# Minibinder mutations against a Helicobacter pylori target

The target was the tetrahydrofolate dehydrogenase/cyclohydrolase, NAD(P)-binding domain protein from Helicobacter pylori.

Target sequence: MNNLNPEIVEFLHKNNKKMIIEKASNKELELLKDANFKQNIRASLDHDAIAHILKRHGVNSVNVKNGEIPVTNEDIANYRYIINNADAIIRTLDKYDKEAITAFKQINGYAVVVEQAINKKNELALKTMYKNNGSYKNNEVYKAFSSTSLDADAKVRHRLSSYSGAEKNNT

Starting minibinder: QESSSLSSEVRRQAYERYKRFRKEIEKRYKKQLKEAAKNNADDEDIAFLKLFFQDQLDILTIFYQFALYREAQ

Backbone model:
């Protein structure tokens, strides 16, 4: 269930608020089971994430000027729907080499990318969200951290990426 | 006057809704604690019930604060 709308997103942003959204999905928990977190982790959305996303990926951002599709408050309000209906969700590292999970949802000719990470309060916090033209399978984060076809190959690729410290895309 | 009276009534209704839902959340939490005790729940299970209860209260508080914020706009 998504209890968010663009007005609440704006409220959280402008009033420096945080909201617990929902319990992490079983798929998210499975991806995180060997990470250092407490059980019953919950997804959260805070004002810092909203500000970061709009600054980096919103209508006037450098990334949009360089070809990204703008992220709006409506997109942010739907971030759990995007994750829960993603075409792929995988374990990744963020731009600071911290553990994350990243969801990819293909929408015709573009993909929405949503990154979450476990914070100090044991929450699965939204970190970034952006929209790229083209297939999500061409996304550099996806290529660095995922296998295209087989579970065994996916595990090997993931382990090799962890050792190599693969570079992350601009998020 | 009509505008002021309506605004006060909207704020009063938001507070009454908040109180009603808070009471429901507290009642459910107490029931869940009694059931957990009856079933010899461990410390982790109890901690989860408490976390879930706090999350429900936090969410309710956000919706209440949002209702007041929207009315003040």
């Amino acid at each position: 269930m998504n209890n968010l709308n663009p007005e609440i997103v704006e409220f959280l942003h402008k009033n420096n608020k945080k909201m617990i959204i929902e319990k992490a999905s079983n798929k998210e928990l499975e991806l995180l089971k060997d990470a250092n977190f407490k059980q019953n982790i919950r997804a959260s959305l805070d004002h810092d994430a909203i500000a970061h996303i709009l600054k980096r990926h919103g209508v006037n951002s450098v990334n949009v000027k360089n070809g990204e599709i703008p992220v709006t408050n409506e997109d942010i309000a739907n971030y759990r729907y995007i994750i829960n209906n993603a075409d792929a969700i995988i374990r990744t590292l963020d731009k600071y080499d911290k553990e994350a999970i990243t969801a990819f949802k293909q929408i015709n000719g573009y993909a929405v990318v949503v990154e979450q990470a476990i914070n100090k309060k044991n929450e699965l916090a939204l970190k970034t969200m952006y929209k790229n033209n083209g297939s999500y399978k061409n996304n550099e984060v996806y290529k660095a951290f995922s296998s295209t076809s087989l579970d065994a190959d996916a595990k090997v690729r993931h382990r090799l990426s962890s050792y190599s410290g693969a570079e992350k895309n601009n998020t | 006057q009509e505008s002021s009276s309506l605004s006060s009534e909207v704020r009063r209704q938001a507070y009454e809704r908040y109180k009603r839902f808070r009471k429901e959340i507290e009642k459910r939490y107490k029931k869940q604690l009694k059931e957990a005790a009856k079933n010899n729940a461990d410390d982790e299970d109890i901690a989860f019930l408490k976390l879930f209860f706090q999350d429900q209260l936090d969410i309710l508080t956000i919706f209440y604060q949002f209702a007041l914020y929207r009315e003040a706009q």

All structures and binding effects here were computed, not measured, so however plausible, they remain predictions.

## F to V at position 63

The binder's F63 rested against the target's N3, I8 and M19. Following the mutation to V, the predicted complex was less stable, and the starting design stayed. V63 only grazed N3, and the binder's I62 lost the target's K17. Valine was probably too short to reach the hydrophobic I8 and M19.

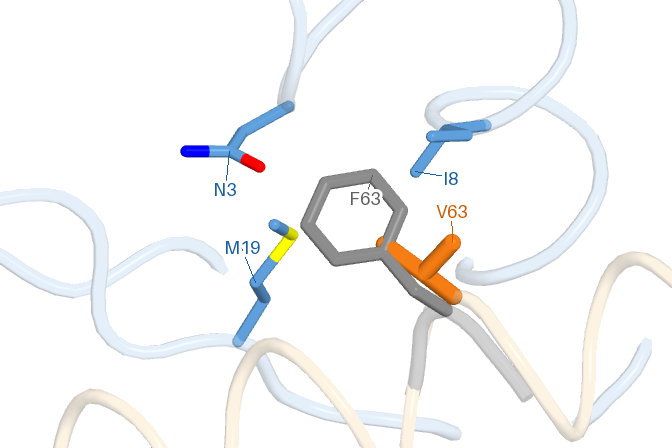
F to V at position 63 near target N3, I8 and M19, with the old side chain gray, the new one orange and target residues blue. In every panel, a dashed line is a polar contact in that particular model; the discussion ignores those that don't recur across predictions.

## Y to M at position 69

The binder's Y69 lay against the target's F11 and N15. With M in its place, modelled binding dropped sharply. No reliable bound arrangement emerged, perhaps because a flexible chain could not replace a broad ring against F11.

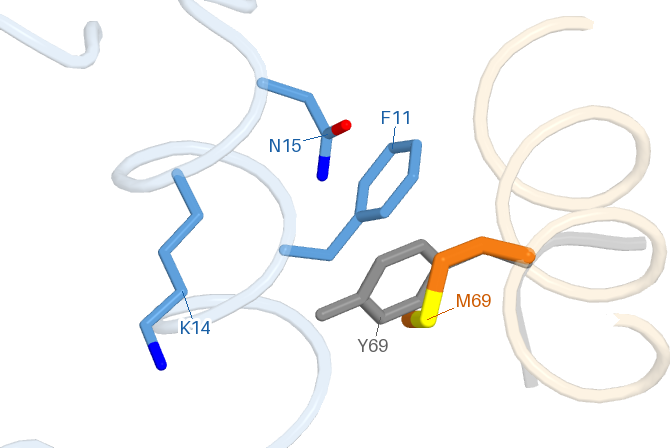
Y to M at position 69, with target F11, K14 and N15.

## I to V at position 62, F to W at 66, Y to R at 69

The binder's I62 touched target F11, L12 and K17, while F66 touched E7, I8 and F11, and Y69 touched F11 and N15. Predicted binding deteriorated greatly with the three mutations, and the binder's placement became uncertain. Disturbing three neighbors of F11 at once may have been too much, though no single mutation could be blamed.

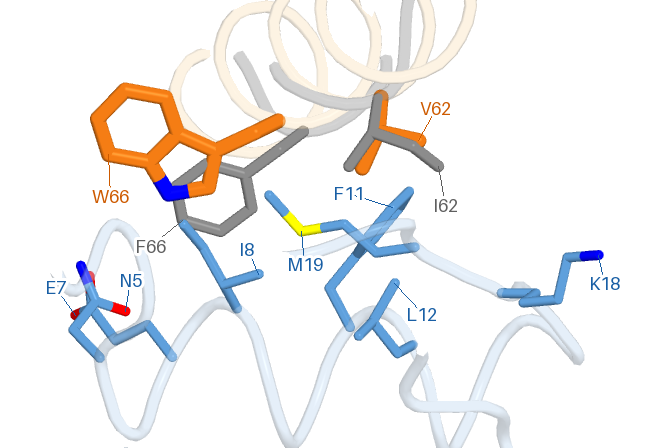
I to V at position 62 and F to W at 66, overlaid on the earlier pose near target I8, F11 and L12.

## Q to V at position 65

The binder's Q65 leaned on the target's F11. The modelled interaction suffered badly with V here, leaving no dependable pose. Valine branches close to the backbone and suits helices poorly, so it may have unsettled the binder's second helix, which carried the interface.

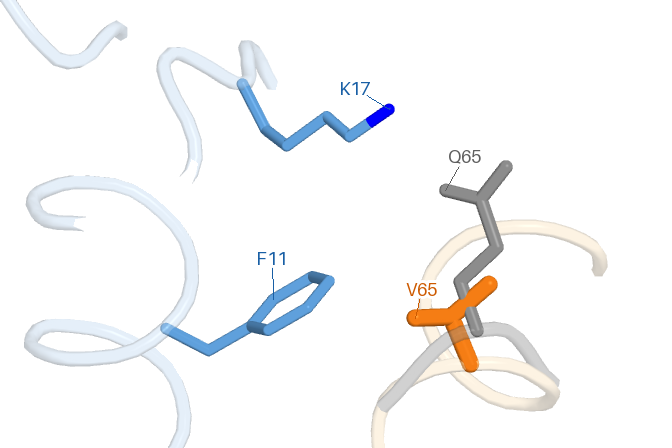
Q to V at position 65, overlaid on the earlier pose with target F11 and K17.

## Y to H at position 69

This design also replaced Y69, the binder's contact with target F11 and N15. The computed verdict on H was strongly detrimental. The complex could not be placed with confidence, suggesting that a smaller, more polar ring covered F11 inadequately.

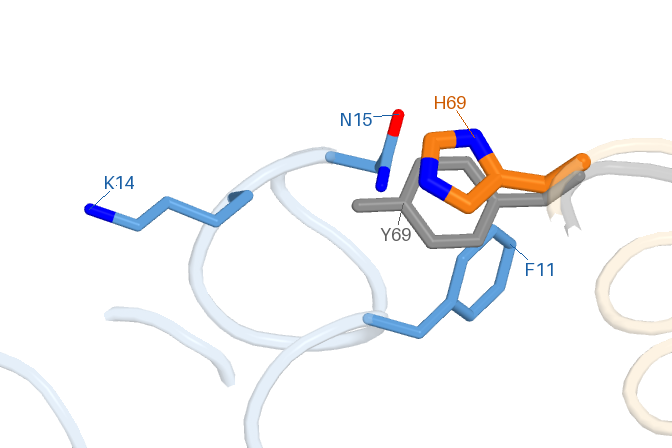
Y to H at position 69, with target F11, K14 and N15.

## L to R at position 51

The binder's L51 sat against the target's R42. Following the mutation to R, the complex was predicted to be far less stable, so the starting design remained the best design so far. No convincing pose formed. The new positive charge plausibly repelled R42, which had also formed a salt bridge with the binder's D55.

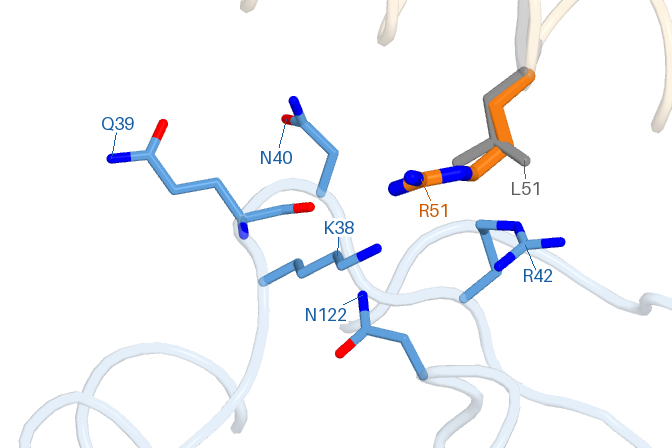
L to R at position 51, overlaid on the earlier pose near target N40 and R42.

## I to N at position 59

The binder's I59 only brushed the target's M19 and I20. With N there, modelled binding rose, and this became the best design so far. N59 hydrogen-bonded to the backbone of I20, although binder I62 lost target L12 and Y69 lost N15. I20 lay in a strand, whose exposed backbone probably suited an amide better than a loosely fitting hydrocarbon.

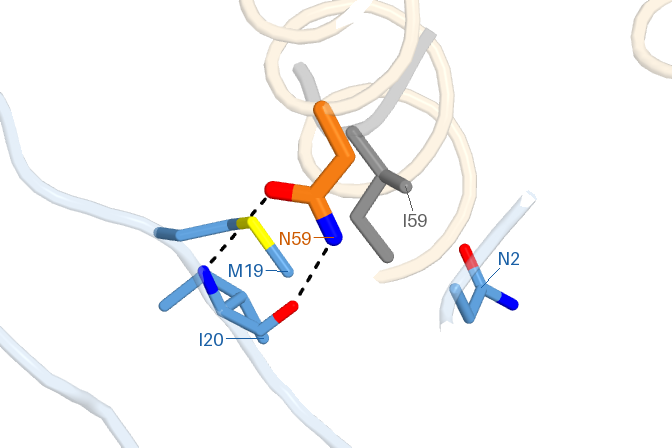
I to N at position 59, with target N2, M19 and I20.

## Q to E at position 65, Y to W at 69

In the design carrying N59, Q65 made only glancing contact with target F11 and K17, and Y69 rested on F11. Predicted binding improved with the pair, and both mutations were carried forward. E65 lay against F11 and formed a salt bridge with K17, while W69 covered E10 as well as F11. The complementary charge, the larger ring or both could have helped.

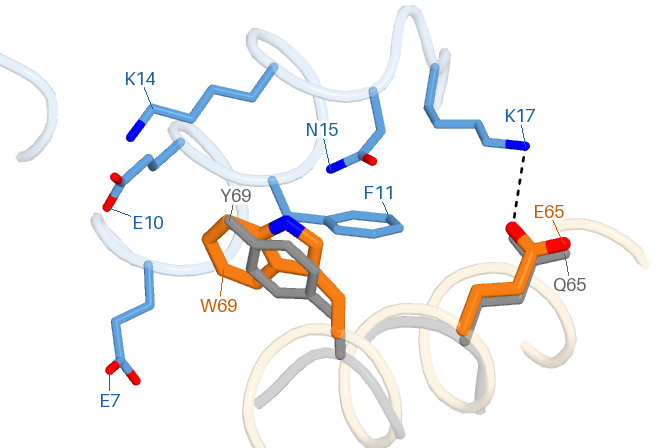
Q to E at position 65 and Y to W at 69, near target E10, F11 and K17.

## F to H at position 48, N to M at 59, W to G at 69

The binder's F48 touched target K23, N40 and R42. N59 touched M19 and bonded to the I20 backbone, and W69 covered E10 and F11. The predicted interaction suffered severely with these mutations, and no trustworthy pose remained. Methionine could not make asparagine's hydrogen bond and glycine offered F11 no side chain, but their effects could not be separated from that of H48.

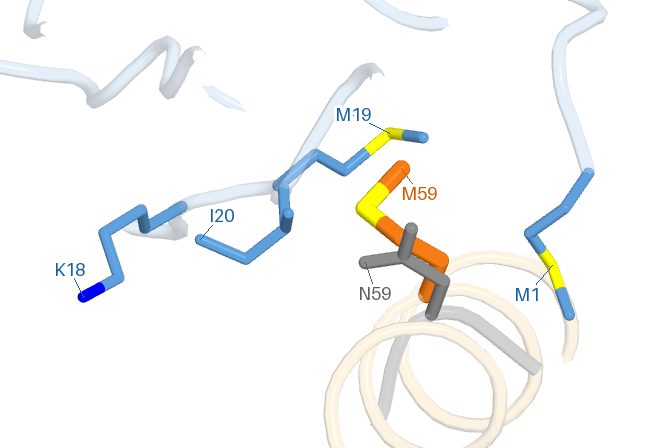
N to M at position 59, overlaid on the earlier pose near target M19 and I20.

## E to A at position 44

The binder's E44 rested against K38 in a target loop. The computed verdict on A was essentially inconsequential, and the mutation was not kept. A44 made no lasting contact with the target, implying that the K38 contact had contributed little.

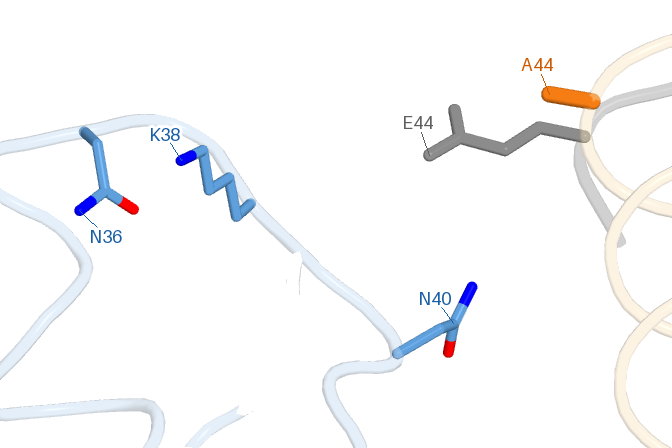
E to A at position 44, with target N36, K38 and N40.

## E to Q at position 44, D to R at 45, E to A at 65

The binder's E44 touched target K38, D45 had no regular partner, and E65 met F11 and paired with K17. Following these mutations, the predicted complex was about equally stable, and the best design so far stood. Q44 and R45 made no steady contact, and binder N59 lost M19. A65 still touched F11 without the salt bridge, which therefore seemed dispensable. Unlike valine, alanine favors helices, which might explain the contrast at position 65.

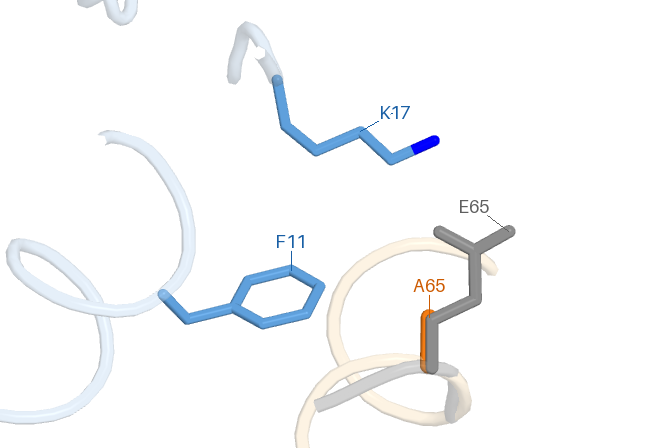
E to A at position 65, with target F11 and K17.

## E to R at position 44, L to F at 60, F to L at 66

The binder's E44 met target K38, L60 had no steady contact, and F66 lay across E7, I8 and F11. With all three replaced, modelled binding dropped steeply. R44 skimmed N36 and N40, F60 found no partner, and L66 kept E7 and F11 but lost I8. Thinner hydrophobic coverage was one possible cause, alongside a positive charge near K38 or extra bulk at position 60.

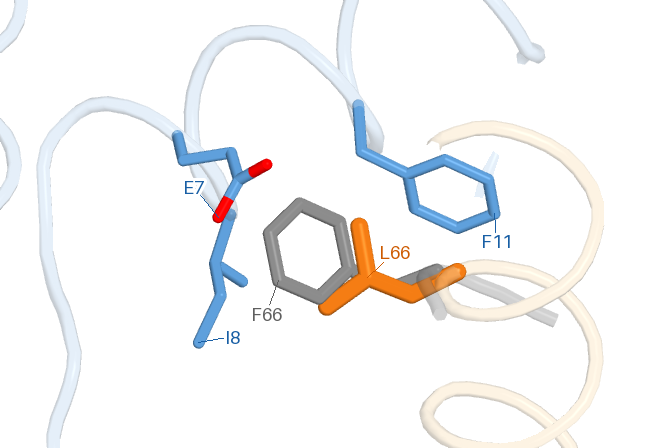
F to L at position 66, with target E7, I8 and F11.

## I to A at position 62

In the best design so far, I62 nestled among target F11, L12, K17 and M19. Predicted binding deteriorated greatly with A. The small side chain barely reached F11, K18 and M19. Elsewhere, binder N59 gained contact with I20 and R70 with E7, while E44 lost K38. Alanine probably left a hydrophobic hollow unfilled.

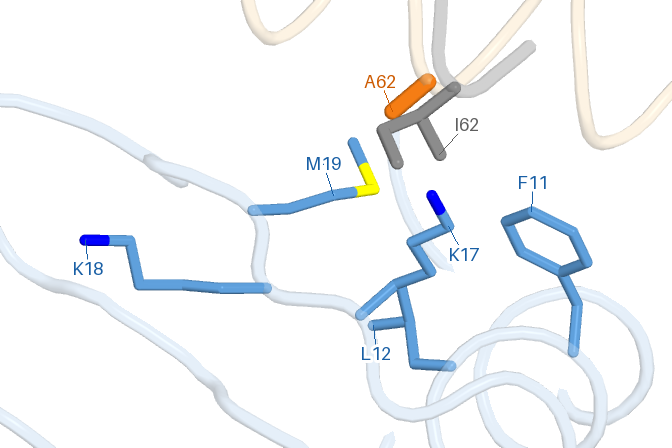
I to A at position 62, near target F11, L12, K17 and M19.

## F to S at position 48, F to K at 66

The binder's F48 touched target K23, N40 and R42, and F66 touched E7, I8 and F11. The modelled interaction suffered with this pair, which was discarded. S48 hydrogen-bonded to N40, and K66 retained only I8 and F11. Binder W69 gained K14, and E44 lost K38. A charged lysine may have suited the hydrophobic patch poorly, though the lost ring at position 48 could also have mattered.

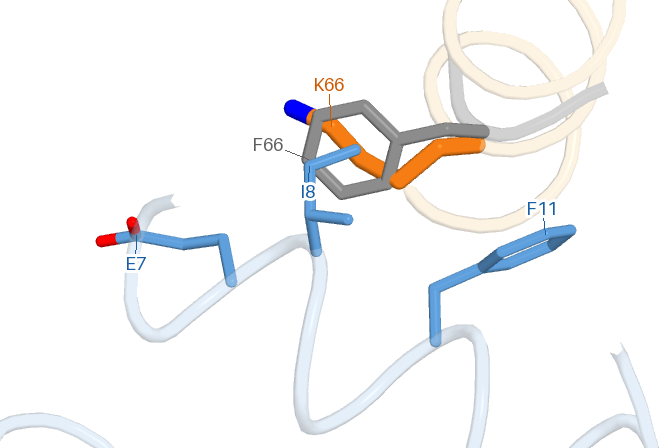
F to K at position 66, with target E7, I8 and F11.

## L to W at position 51, N to F at 59, W to N at 69

The binder's L51 met target R42, N59 met M19 and the I20 backbone, and W69 covered E10 and F11. The computed verdict on this combination was highly detrimental, with no well-defined complex. Crowding by W51, the lost hydrogen bond at position 59 and the missing ring at 69 were all possible causes.

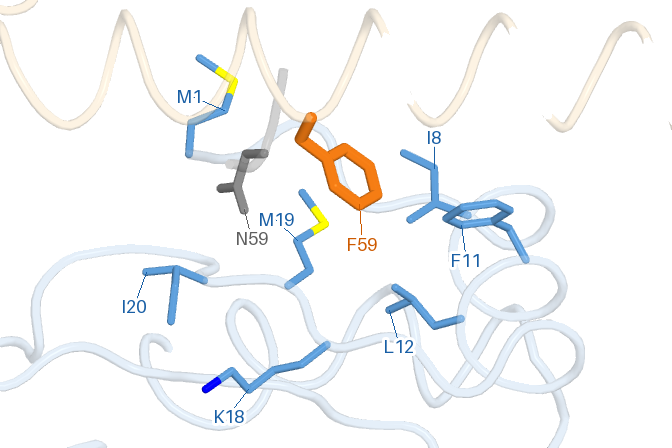
N to F at position 59, overlaid on the earlier pose near target K18, M19 and I20.

## F to N at position 48, F to D at 52, F to M at 63

The binder's F48 lay against target K23, N40 and R42, F52 had no consistent contact, and F63 touched I8 and M19. Following these mutations, the predicted complex was more stable, and all three were kept. N48 touched Q39 and N40 and hydrogen-bonded to the N40 backbone. D52 grazed K23 and N40, and M63 kept the I8 contact that valine had lost. Binder N59 shifted its packing from M19 to I20, R70 gained E7, and I62 lost F11. Polar side chains may have better matched this polar loop, but no mutation could be credited alone.

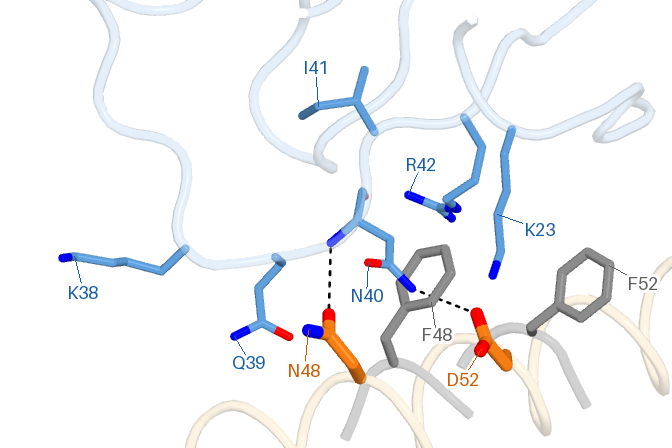
F to N at position 48 and F to D at 52, near target K23, Q39, N40 and R42.

## The final design and what the target wants

That last design was the best overall, with a confidently modelled interface and far better predicted binding than the start. It carried N48, D52, N59, M63, E65 and W69.

Final sequence: QESSSLSSEVRRQAYERYKRFRKEIEKRYKKQLKEAAKNNADDEDIANLKLDFQDQLDNLTIMYEFALWREAQ

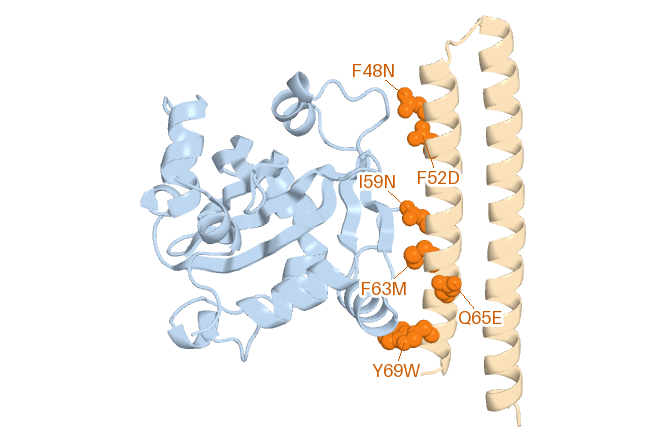
The final complex, with the target pale blue, the binder pale orange and side chains differing from the start as orange spheres.

The predictions favored hydrophobic coverage around the target helix bearing I8 and F11. On the binder, that meant isoleucine at 62, a side chain long enough to reach I8 at 63, phenylalanine at 66 and tyrosine or tryptophan at 69, although position 66 was only changed in combinations. Position 65 accepted glutamine, glutamate or alanine.

Along the target's strands and loop, the predictions favored polar partners: N59 for the I20 backbone and, less certainly, N48 for the N40 backbone. Target R42 was met by binder L51 and by a salt bridge from D55, which was never varied. Position 44 appeared to matter little. The predictions argued against arginine at 51, alanine at 62, valine at 63 or 65, and giving up the large ring at 69.